# Designing a minibinder for the glucose-specific EIIA component

The target is the glucose-specific EIIA component of the phosphotransferase system (PTS) from Bacillales, a protein that relays a phosphoryl group during sugar uptake.

Target sequence: MFKNLFGKKNDVDKEIEITSPLNGKYVKLEDIPDPVFAEKMMGEGFGVDPTDGEVVAPVAGTVMQVFPTNHAVGIKTNNGLEVLIHIGLETVAMEGKGFEGHVSEGDKVEKGDKLVTFDMDLVKSEANSTISPVIITNSDVLESFDLKEVTDLDRADTVVASASIK

Starting binder, 67 residues: ETTLERLLKLDDDSTTIVTALLFFLKKFVENKSESYKEQYKEIHDKQYSGEYSVKELKKEIKKFINQ

The target's site combines nonpolar residues, including V36, F37, M41, M42, F67, L84 and V92, with the acids D34, E82, E90 and E105. The starting binder lays its second helix across this surface, while its third helix meets target P68 and T69.

All structures and outcomes here are computed rather than measured, with each effect judged by comparing predicted interfaces. Each variant is made from, and compared with, the best design so far, called the working design.

1. What happens with L10F in the loop before helix 2 and H44E in helix 3? Result: The variant is predicted to bind better and becomes the working design. L10 only grazes target V36 and M41, whereas F10 rests against both, plus P35 and E39. E44 keeps little of the histidine's contact with target P68. The ring's wider coverage may explain the gain, but neither mutation is tested alone.

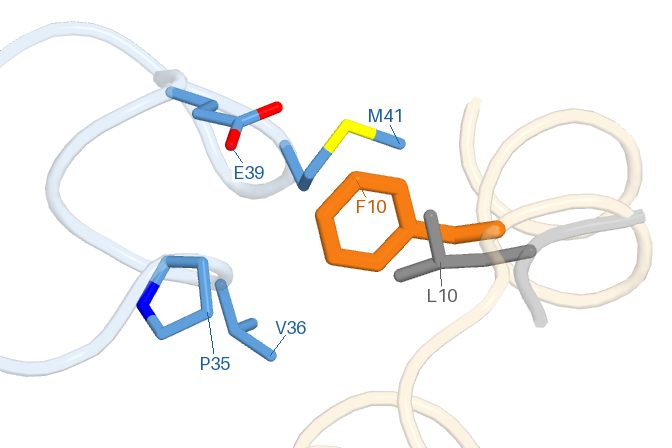
L10F beside target P35, V36, E39 and M41, with the old side chain gray, the new one orange and target residues blue. The close-ups each come from a single predicted structure, whose polar contacts are dashed; a bond that most other predictions lack is treated as absent in the text.

2. How does the binder fare with L7F in helix 1, F10V and E44Y? Result: It underperforms in silico. F7 reaches target V36, M41 and M42, and Y44 leans on target P68, but V10 retains only M41 of its predecessor's partners. The smaller loop residue may cost more than the added rings return.

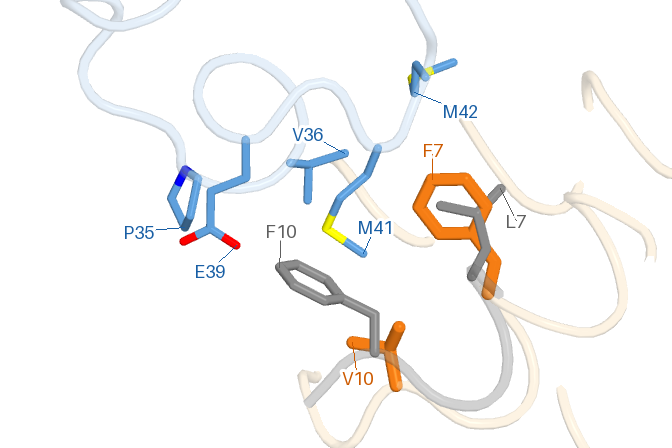
F10V and L7F with target P35, V36, E39, M41 and M42.

3. What follows from L7Y, D12Y in the loop and T19N in helix 2? Result: Predicted binding is far weaker. The binder cannot be placed reliably, so its new contacts are unknown. T19 ordinarily sits against target F67 and H86 and hydrogen-bonds to H71. Asparagine, lacking threonine's methyl group, may suit that partly nonpolar spot poorly, though either tyrosine could also be responsible.

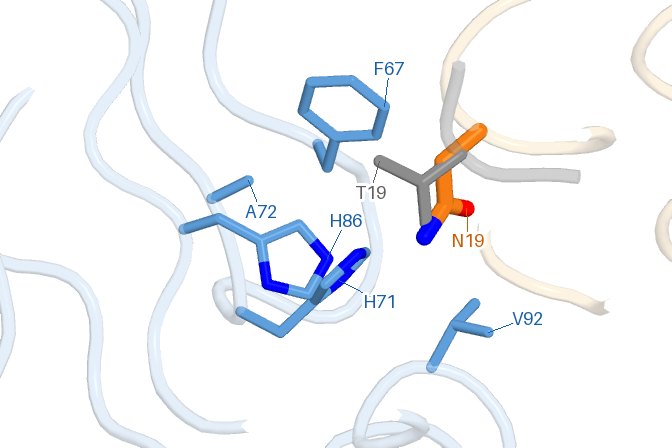
T19N among target F67, H71, A72, H86 and V92.

4. What do A20L and K26D, both in helix 2, do? Result: This variant ranks worse. L20 extends alanine's contact with target M42 to V36 and F37. D26 still touches target Q65, but replaces a salt bridge to target E105 with a close pair of negative charges. Repulsion is a plausible cause, although the bulkier leucine may contribute.

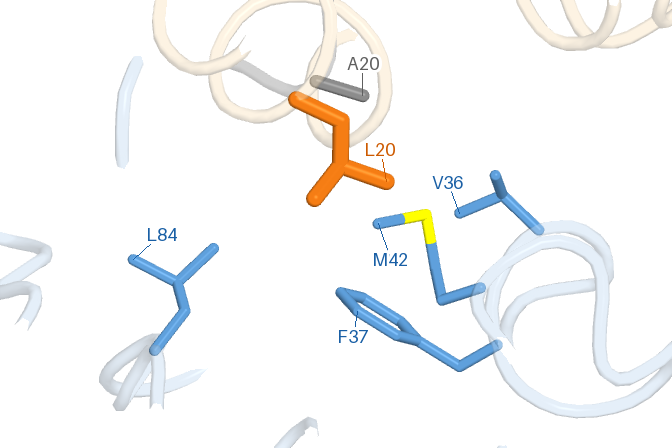
A20L near target V36, F37, M42 and L84.

5. How does A20F fare together with F23Y, a turn further along helix 2? Result: The pair makes a poorer predicted binder. F20 meets target F37, M42, L84 and H86, while Y23 loses target M64 but gains a hydrogen bond to T137. These contacts do not readily explain the decline; crowding or the cost of burying a hydroxyl is possible.

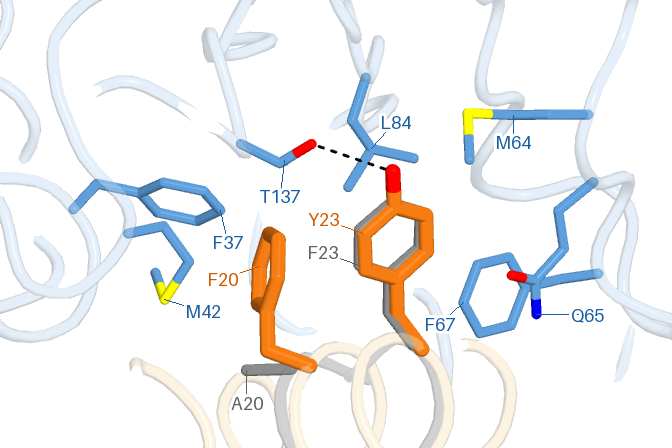
F23Y and A20F with target F37, M42, M64, F67, L84 and T137.

6. What if the loop takes F10L, D12Y and S14H? Result: The variant is predicted to bind far worse. L10 holds target M41 but gives up P35, V36 and E39. Y12 packs against target P35 and V36 and hydrogen-bonds to D34, and H14 bonds to target E90. Farther away, binder F24 loses target T137. The new polar contacts may be a poor trade for the lost packing, but the mutations cannot be separated.

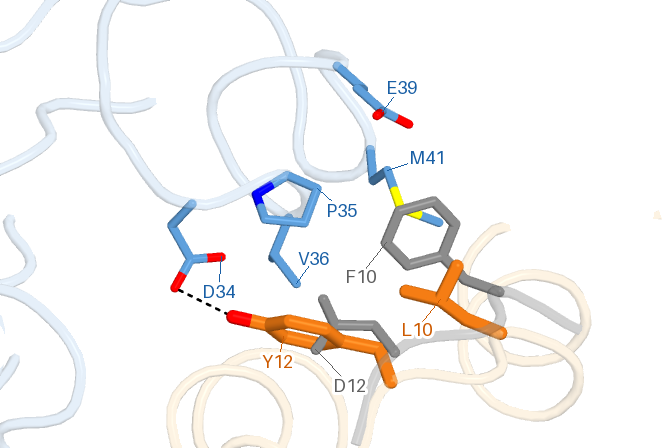
F10L and D12Y beside target D34, P35, V36, E39 and M41.

7. What is the effect of Y40F and Y48R in helix 3? Result: Predicted binding is about the same, and the working design stays. Position 40 loses only a faint contact with target Q65. R48 keeps target P68, perhaps through its long aliphatic stem, but lets go of T69. Neither lost contact appears essential.

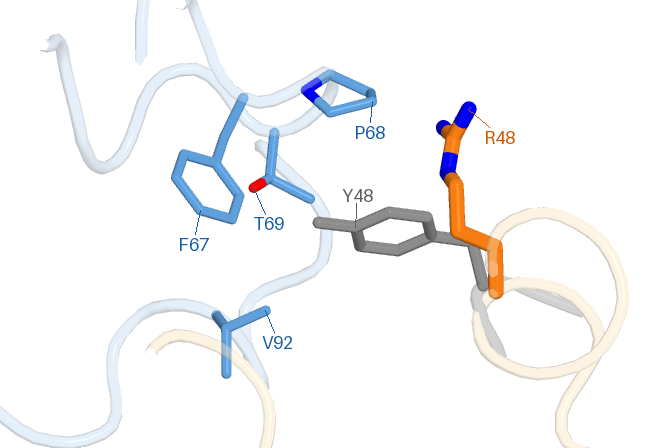
Y48R near target F67, P68, T69 and V92.

8. How does L7F do when paired with T16H, early in helix 2? Result: The combination ranks worse. F7 again spreads over target V36, M41 and M42. H16 hydrogen-bonds to target D34 and E90 but lacks threonine's packing against V36 and F37, and binder F10 loses target P35, V36 and E39. Either larger side chain may be unsettling the loop.

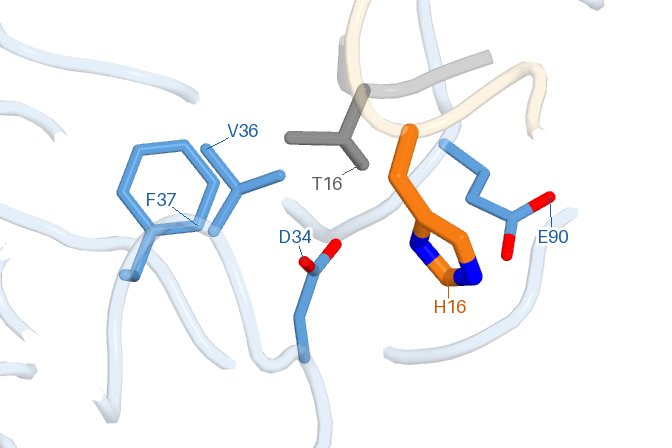
T16H with target D34, V36, F37 and E90.

9. What comes of F24E and K27H in helix 2, along with Y48M? Result: Predicted binding is weaker. E24 scarcely reaches target M42 and T137, which phenylalanine covers. H27 touches target M64 but exchanges the salt bridge with E82 for a hydrogen bond, and M48 keeps target P68 without T69. Losing both nonpolar cover and a charge pair is a likely explanation.

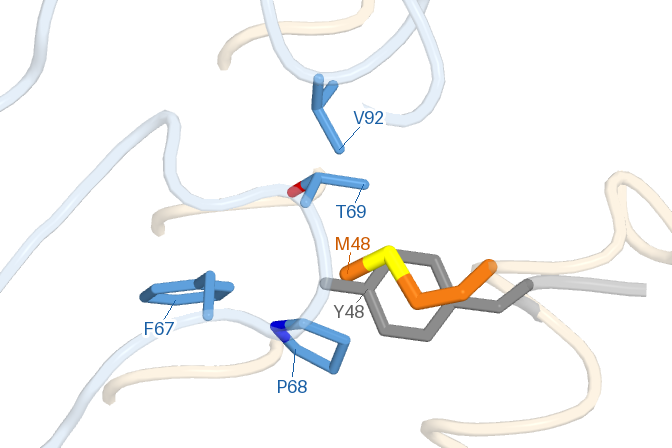
Y48M beside target F67, P68, T69 and V92.

10. What does F10Y do on its own? Result: It ranks about the same and is not carried forward. Y10 packs only against target M41, dropping P35, V36 and E39 at no clear cost. Phenylalanine's broader footprint therefore seems dispensable, at least when another ring takes its place, which cautions against blaming earlier declines on those lost contacts alone.

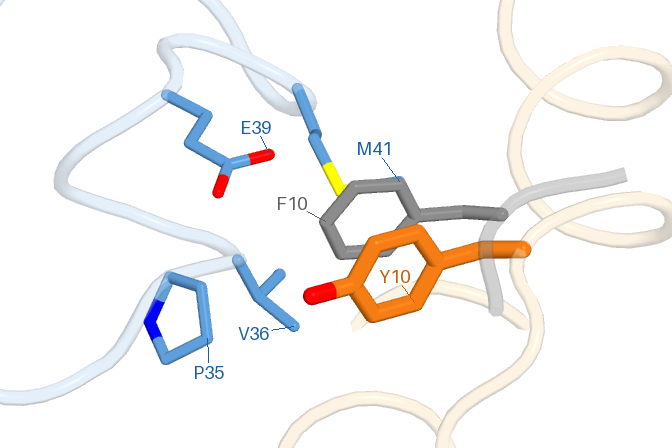
F10Y with target P35, V36, E39 and M41.

11. How do L7V, F23I and E44K affect the design? Result: The variant underperforms in silico. I23 retains target F67 and L84 but no longer reaches M64, Q65 or T137. Positions 7 and 44 have little contact before or after, so the likeliest cause is that isoleucine cannot span the surface a flat ring covers.

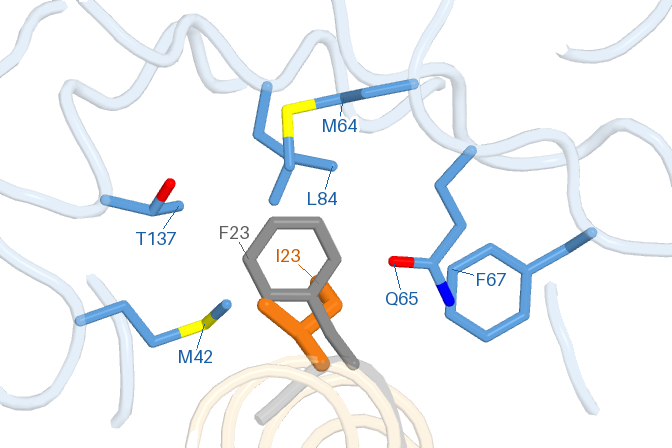
F23I among target M42, M64, Q65, F67, L84 and T137.

12. What happens when A20G removes a methyl group from helix 2? Result: Predicted binding is essentially unchanged, and alanine stays. Glycine only brushes target M42, where alanine packs, suggesting that this small contact contributes little.

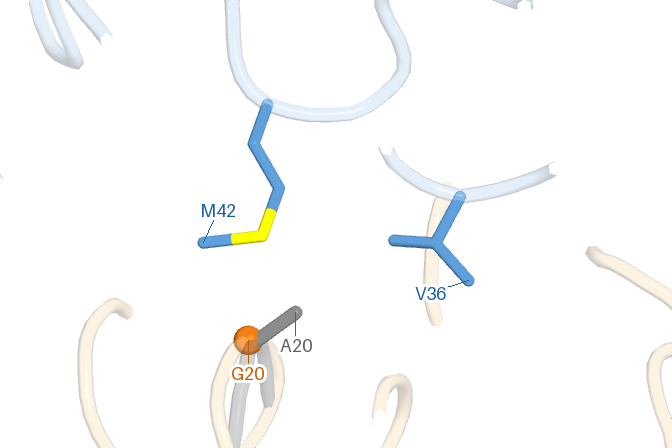
A20G near target V36 and M42.

13. And when Y48F removes a hydroxyl from helix 3? Result: The variant outperforms the working design in silico and replaces it. F48 keeps target P68 and T69 and adds V92. Elsewhere, binder E44 settles against target P68 and binder K27 against target E82, while binder D12 comes close to the like-charged target D34. A wholly nonpolar ring probably fits better beside proline and valine.

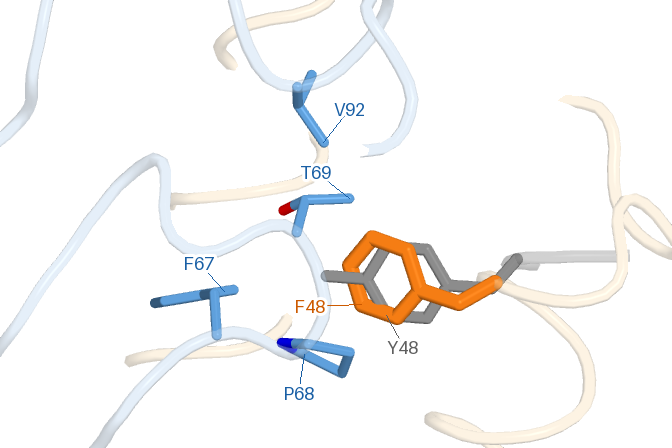
Y48F with target F67, P68, T69 and V92.

14. What do D12S, S49K in helix 3 and K62R in helix 4 bring? Result: This is a better predicted binder, and all three mutations enter the working design. Neutral S12 lightly touches target P35 and removes the negative charge near target D34, while binder T15 gains a backbone hydrogen bond to target E90. Positions 49 and 62 have no lasting contact in either form. Relief of repulsion is plausible, though the distant mutations may contribute.

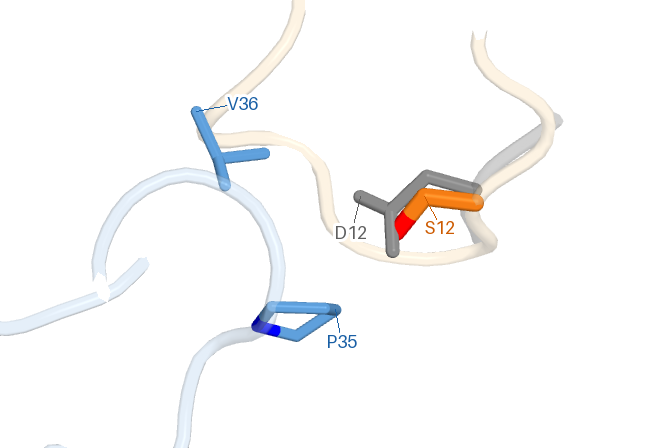
D12S beside target P35 and V36.

15. How does the binder respond to L7P and F24I? Result: It ranks far worse. L7, which by now packs against target M41, gives way to a proline that makes no stable contact. I24 likewise loses target M42 and T137. Uncovering both methionines probably matters, and proline may also distort helix 1.

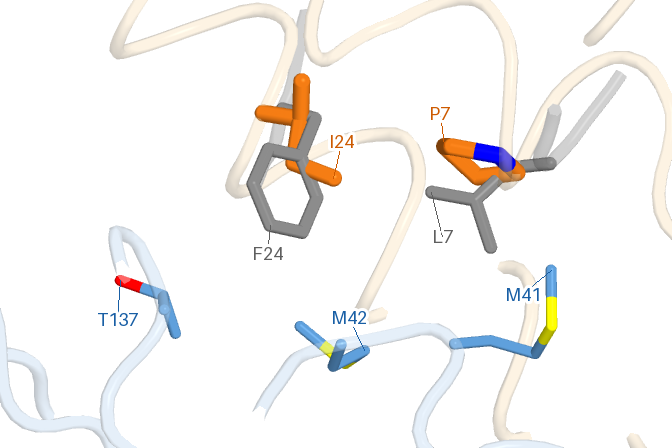
F24I and L7P with target M41, M42 and T137.

16. What about T16L together with D45K in helix 3? Result: Predicted binding is far weaker. L16 packs against target D34, F37, H86 and L89, but leaves V36 and cannot make threonine's hydrogen bonds to D34 and the E90 backbone. Binder T15 also loses its bonds to target E90. Position 45 stays off the interface, so the broken polar network is the likelier cause.

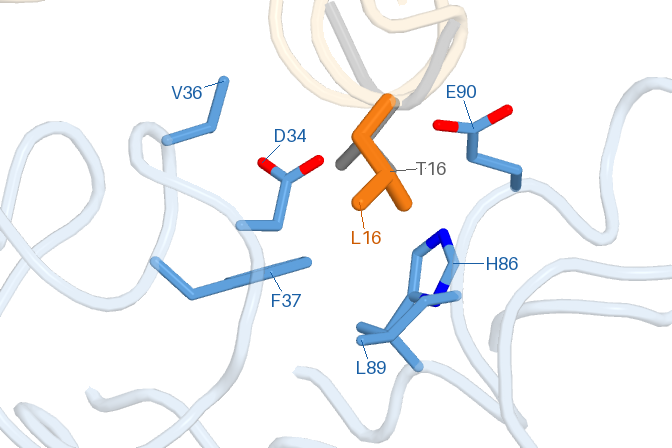
T16L among target D34, V36, F37, H86, L89 and E90.

The best design overall is variant 14, which carries L10F, D12S, H44E, Y48F, S49K and K62R. It is predicted to bind far better than the starting binder, and its interface is modelled with confidence.

Final binder: ETTLERLLKFDSDSTTIVTALLFFLKKFVENKSESYKEQYKEIEDKQFKGEYSVKELKKEIRKFINQ

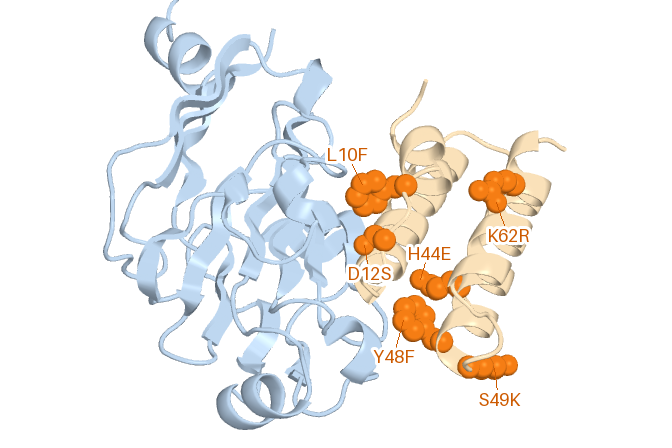
The whole final complex, with the target pale blue, the binder pale orange and the side chains that differ from the start as orange spheres.

The predictions favor an interface carried by binder helix 2, with small polar residues at its start. Binder T15 and T16 hydrogen-bond to target E90, S14 and T16 to target D34, and T19 to target H71. Further along, they favor a small residue at position 20 and phenylalanines at 23 and 24, which together cover target M42, F67, L84 and T137. Binder K26 and K27 then pair with target E105 and E82.

Around that helix, the predictions favor leucine at binder position 7 and an aromatic ring at 10, both near target M41, and a small neutral residue at 12. Phenylalanine at 48, against target P68, T69 and V92, is the only gain traced to a single mutation.

The changes to avoid are less certain, because each comes with other mutations. The predictions disfavor acids facing the target's acids, bulk at 20, replacing the threonines at 16 and 19 or the phenylalanines at 23 and 24, and proline in helix 1. Extra contacts alone do not ensure stronger predicted binding: this site appears to want nonpolar cover that leaves its hydrogen bonds and salt bridges intact.